The binder covered a surface made of helices, strands and loops on a RelE/ParE family toxin, part of a type II toxin-antitoxin system from the TACK group. It was a 75-residue helical minibinder, and each step was compared with the working design, the best one up to that point. All structures and binding effects here were computed, and none was measured in a lab.

Target sequence: MKYRVLWTKTAVRCLRKLDRETAKRIIDSVEEASEKPFKYIKKLYGMPFYSLRIGDYRAILAVDSSKQTIVVLEVEHRKKVYEHFRKRFKKN

Starting binder: HELDLLGMSKKELTEKEQEQLDKVMKELFRIIGNAGEKDEDVVFEKIREQFPDLSPQLQDVVRAMIPSMVAYYHQ

Step 1 was Q18S+M65I. Binder Q18 lay against target K9 and hydrogen bonded to its backbone, while M65 rested on target F49 and L73. Predicted affinity was far lower, and the pair was dropped. The binder could no longer be placed reliably, so there were no new contacts to interpret. Serine may have been too short, or branched isoleucine a poor fit, but the effects could not be separated.

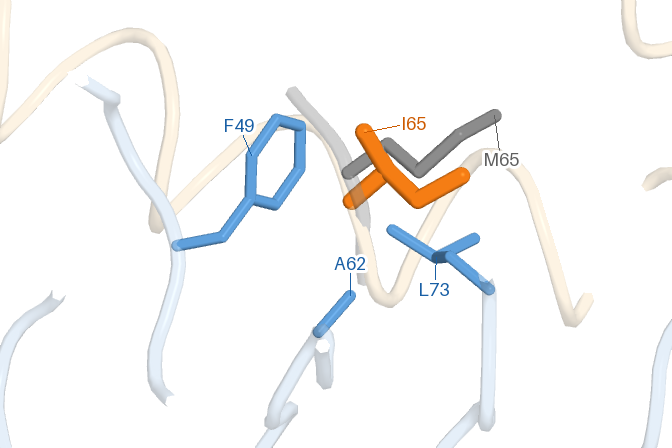
M65I near target F49, A62 and L73, with the old side chain in gray, the new one in orange and target residues in blue. In every panel, a dashed line is a polar contact in that particular model; some don't hold up in repeat predictions, and the text doesn't count them.

Step 2 tried M8L in the binder's first helix, where methionine touched target W7 and I27. This was predicted to stabilize the complex and was kept. Leucine had the same partners, and perhaps filled that hydrophobic spot with less flexibility to give up on binding.

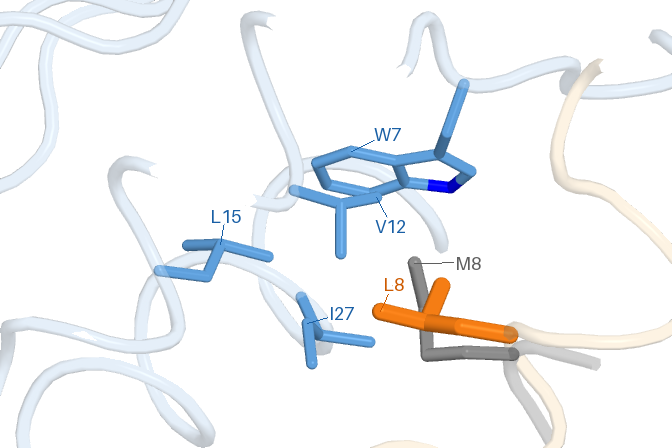
M8L with target W7, V12, L15 and I27.

Step 3 combined F29Y+A71K. Binder F29 sat against target F89, and A71 had no lasting contact. Predicted affinity rose, and both joined the working design. Y29 only grazed target R88 and K90, and K71 only brushed target K43, while binder M69 picked up F89. These modest changes did not clearly explain the gain or credit either substitution.

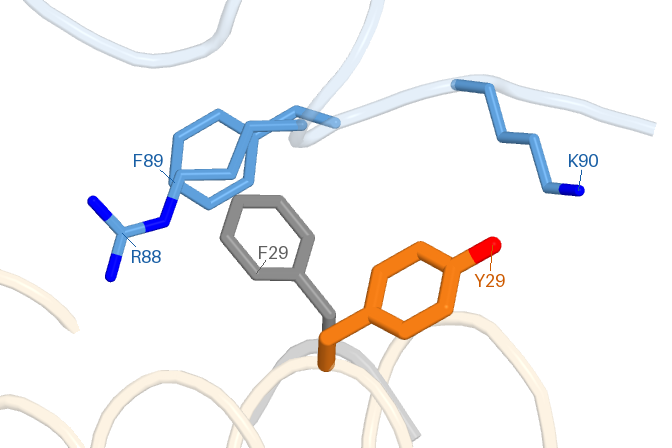
F29Y beside target R88, F89 and K90.

In step 4, Q57L replaced a glutamine in the binder's fourth helix that leaned on target L6. It was predicted to destabilize the complex and was discarded. Leucine still touched L6, and binder S68 gained a hydrogen bond to the backbone of target P48, so the contacts left the loss unexplained.

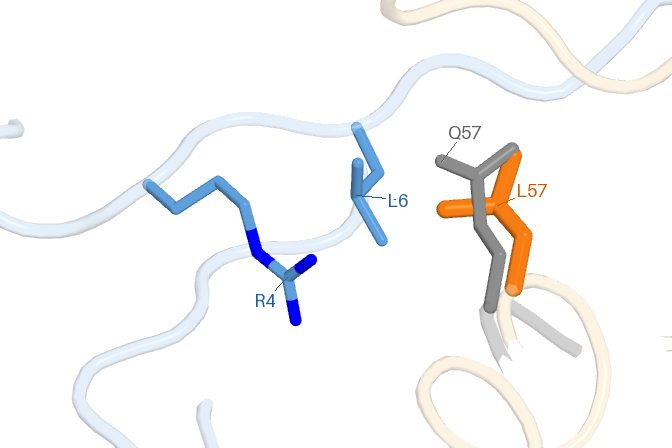
Q57L next to target R4 and L6.

Step 5 was E12A, in a binder loop where the glutamate touched target K9 and V12 and formed a salt bridge with K9. Predicted affinity was higher, and A12 was carried forward. Alanine nestled against target W7, while binder L8 reached target V12 and binder L5 met target L15 and R16. Binder L3 lost R16, binder L6 lost I27, and binder K11 lost its backbone hydrogen bond with W7. The smaller side chain may have let the first helix settle differently, in a way worth more than an exposed salt bridge.

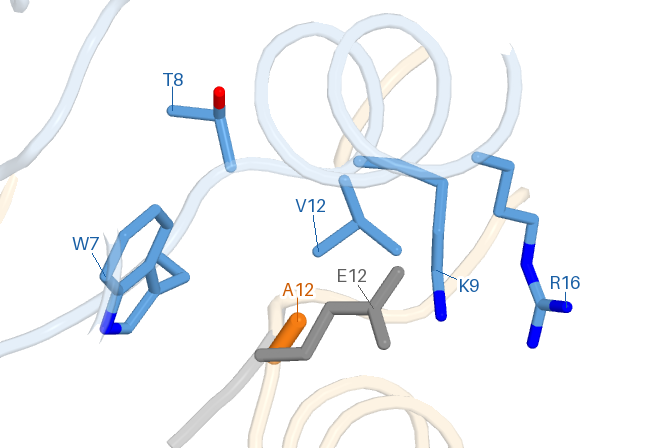
E12A among target W7, T8, K9, V12 and R16.

Step 6 brought F44L+P67A+S68T. Binder F44 and P67 had no persistent target contact, and S68 only skimmed target K43, P48, F49 and Y50. The trio was predicted to stabilize the complex and entered the working design. T68 fitted against target F49, Y50 and A62 and hydrogen bonded to the backbone of V63, which A67 brushed, while L44 stayed clear of the target. Binder D22 gained a salt bridge with target R88, Y29 reached target P48, and V61 reached target L6, though a few other contacts faded, including that of Q57 with L6.

Threonine's extra methyl group plausibly improved the fit, and removing a proline may have steadied the fourth helix. No substitution was tested alone, so the credit stayed with the set.

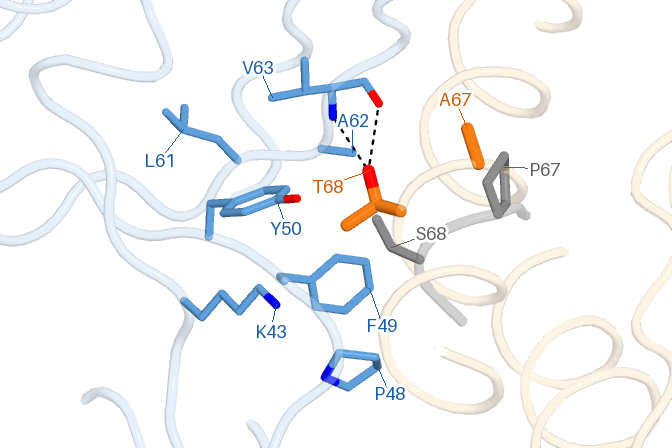
S68T and P67A near target P48, F49, Y50, A62 and V63.

Step 7 tried L3A, at a binder leucine that by then had no regular target contact. Predicted affinity was essentially unchanged, and the working design stood. Alanine made no contact either. Binder L13 lost its backbone hydrogen bond to target K9, apparently at little cost.

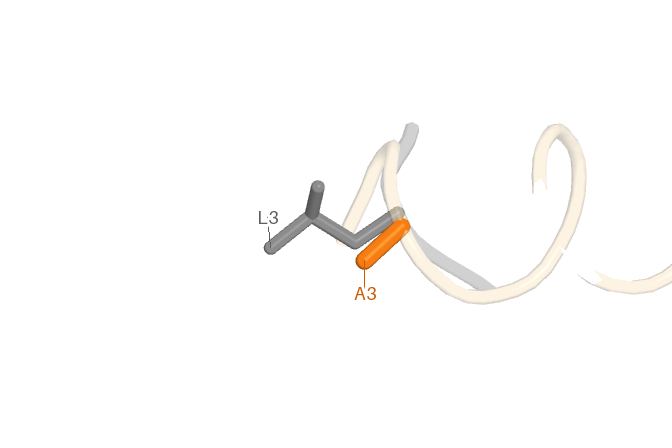
L3A, with no target residue close enough to draw.

Step 8, A35L, changed an alanine in the binder's second helix that did not engage the target. The complex was predicted to be about as stable as before, and A35 stayed. Leucine also found no partner, so its extra hydrophobic surface presumably had nothing on the target to cover.

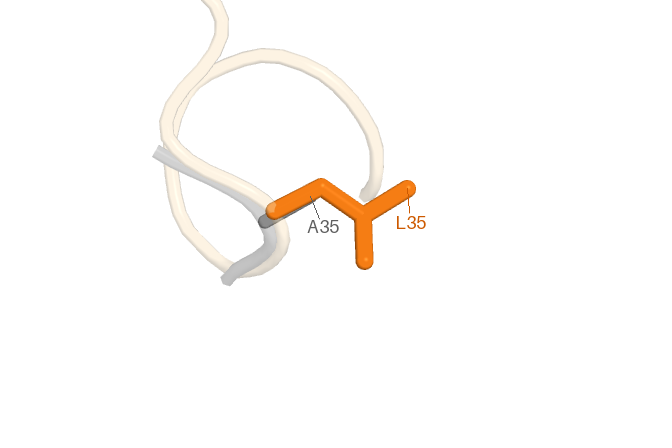
A35L, with no target residue within drawing range.

Step 9 was K11N+E19K+D60S. Binder K11 and E19 lacked stable target contacts, while D60 formed a salt bridge with target R4. Predicted affinity held level, and the set was not adopted. N11 touched target L6 and made a backbone hydrogen bond with W7, S60 hydrogen bonded to R4, and K19 remained unpaired. Meanwhile binder L8, A12 and D22 lost target V12, W7 and R88, respectively. Gains and losses may have cancelled.

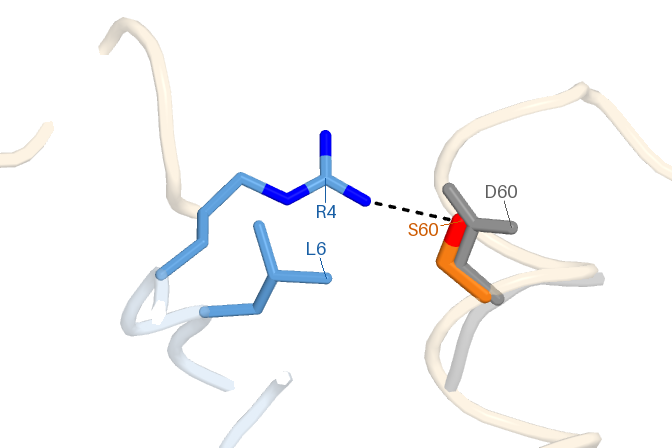
D60S with target R4 and L6.

Step 10 grouped L3A+L5E+K11N. Of the original binder residues, only L5 had a consistent partner, target L15. No real change in affinity was predicted, so the working design remained. E5 formed a salt bridge with target R16, A3 grazed V12, and N11 again met L6 and W7. The binder's own L6 reached target L15 and I27, but L8 lost V12 and A12 lost W7. The first helix seemed to have swapped one set of contacts for a comparable one.

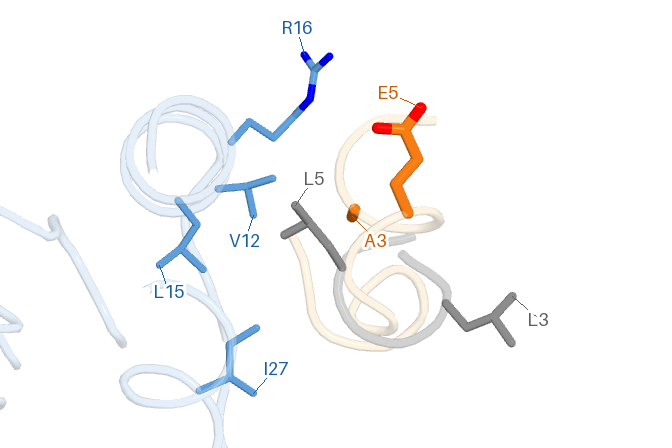
L5E and L3A near target V12, L15, R16 and I27.

Step 11 tested L8Y, where the binder's leucine contacted target W7, V12 and I27. Predicted affinity fell, and L8 was retained. Tyrosine kept W7 and I27 but lost V12, which binder A12 picked up, and binder L3 reached target A23. Since both methionine and leucine had been accommodated here, the likeliest reading was that a bulky, rigid ring with a polar tip suited the site less well than an aliphatic chain.

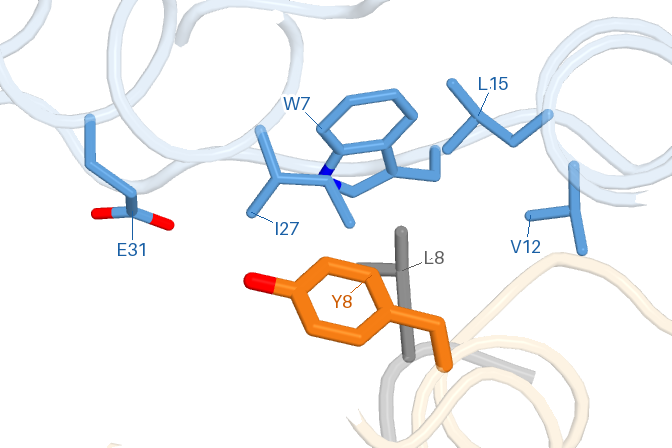
L8Y among target W7, V12, L15, I27 and E31.

Step 12 made D60A, at the binder aspartate that paired with target R4. The predicted effect on stability was negligible, and D60 stayed. Alanine made only glancing contact with target R4 and L6. Together with the earlier serine variant, this suggested that the salt bridge contributed little, as is common for charge pairs open to water.

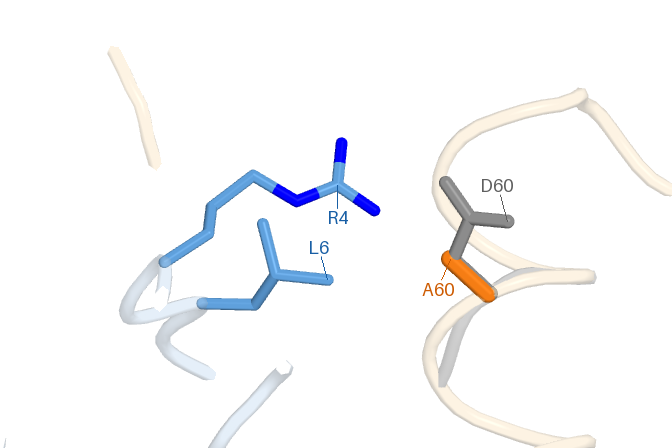
D60A beside target R4 and L6.

Step 13 was D4N, at a binder aspartate that just reached target K24. Predicted affinity stayed about the same, and the substitution was set aside. Asparagine had no lasting contact, suggesting that the fleeting approach of opposite charges had mattered little.

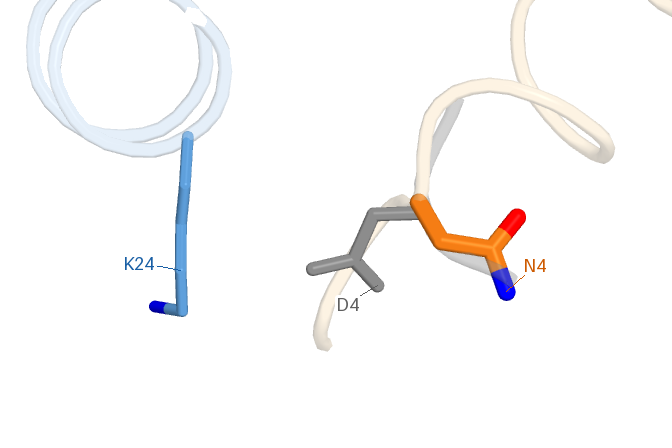
D4N near target K24.

Step 14 combined L13Y+E15D+Y29M. Binder L13 lay against target T8 and made backbone hydrogen bonds with W7 and K9. E15 touched target K9 and formed a salt bridge with R13, and Y29 covered target P48 and F89. The set was predicted to destabilize the complex severely and was rejected.

Y13 touched T8 and K9 but lost its backbone hydrogen bonds, D15 formed salt bridges with K9 and R13, and M29 kept only a faint contact with F89. Binder L8, A12 and V61 also lost contacts. The K9 hydrogen bond had vanished harmlessly before, so the broken backbone pairing with W7 and the missing ring at position 29 were likelier causes, though neither was isolated.

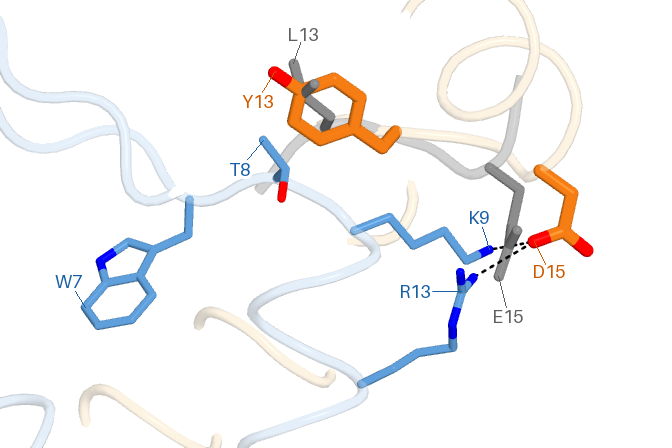
L13Y and E15D with target W7, T8, K9 and R13.

Step 15 paired E19K+Q57L. Binder E19 had no dependable target contact, and Q57 now only skimmed target L6. Predicted affinity hardly moved, and neither was kept. L57 rested against L6, K19 found no partner, and binder D22 lost its salt bridge with target R88. The earlier penalty for Q57L did not appear, perhaps because the surrounding design had changed.

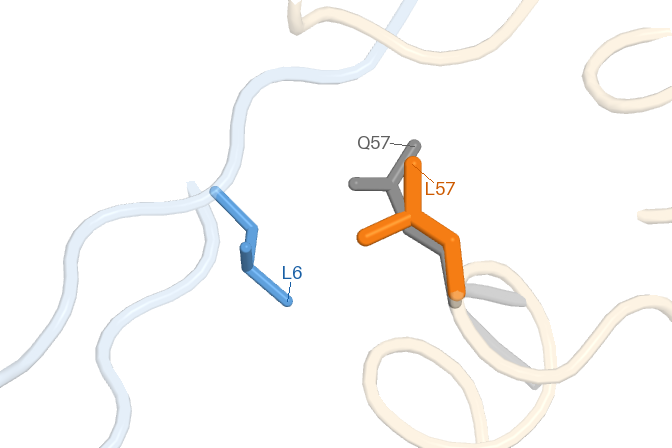
Q57L against target L6.

Step 16 was K11N+Q57L, with binder K11 lacking a regular partner and Q57 lightly touching target L6. The pair was predicted to leave stability about where it was, and the working design was unchanged. Both new side chains touched L6, and N11 made its backbone hydrogen bond with target W7. As in every combination containing K11N, binder L8 lost V12 and A12 lost W7, which suggested a trade of contacts with no net benefit.

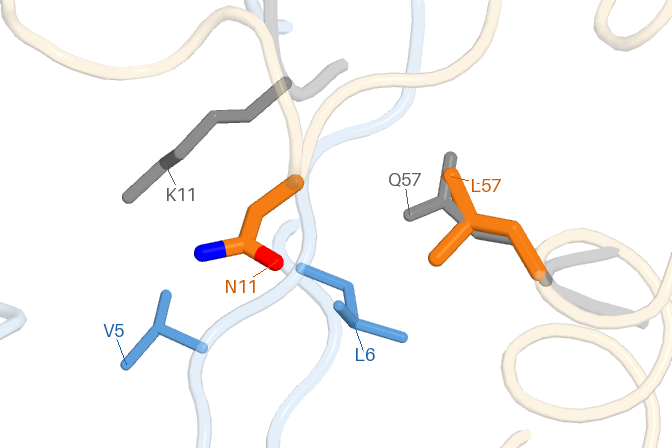
K11N and Q57L near target V5 and L6.

The best design overall was the one from step 6, carrying M8L+E12A+F29Y+F44L+P67A+S68T+A71K. Its predicted affinity was far higher than that of the starting binder, and its interface was modelled with confidence.

Final binder: HELDLLGLSKKALTEKEQEQLDKVMKELYRIIGNAGEKDEDVVLEKIREQFPDLSPQLQDVVRAMIATMVKYYHQ

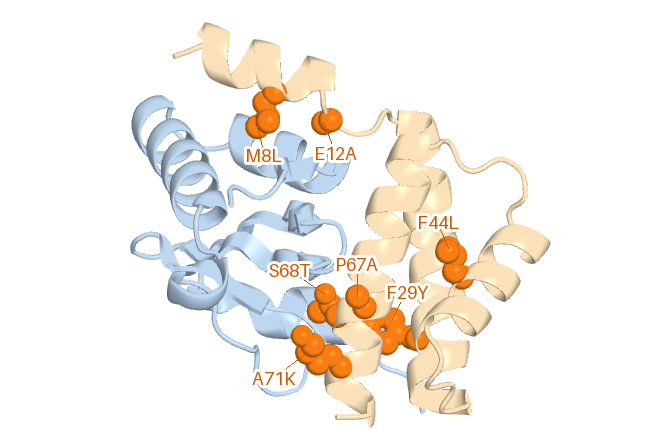
The final complex, with the target in pale blue, the binder in pale orange and side chains that differ from the start as orange spheres.

Around target W7, V12 and I27, the predictions favored leucine at binder position 8 and a small alanine at 12. Next to them, the backbone of binder L13 paired with target W7, while E15 and Q18 engaged target K9, T10 and R13. Around target P48 and F49, the favored design used a largely hydrophobic face of the fourth helix, comprising M65, T68, M69, Y72 and Y73, with the small T68 also bonding to the target backbone. Binder V61 and A64 extended that face over the target's strands, and M25 and the aromatic Y29 covered target F89. Support for positions 13, 15, 18, 29, 65 and 68 came from grouped substitutions, and several neighboring positions were never varied.

The predictions argued against tyrosine at binder position 8, and against the combinations that shortened Q18 while branching M65 or that enlarged L13 while removing the ring at 29. Leucine at 57 never brought a gain, and changes at 3, 4, 35 and 60 made little difference. Overall, the predictions favored well-fitted nonpolar side chains and backbone hydrogen bonds over additional salt bridges.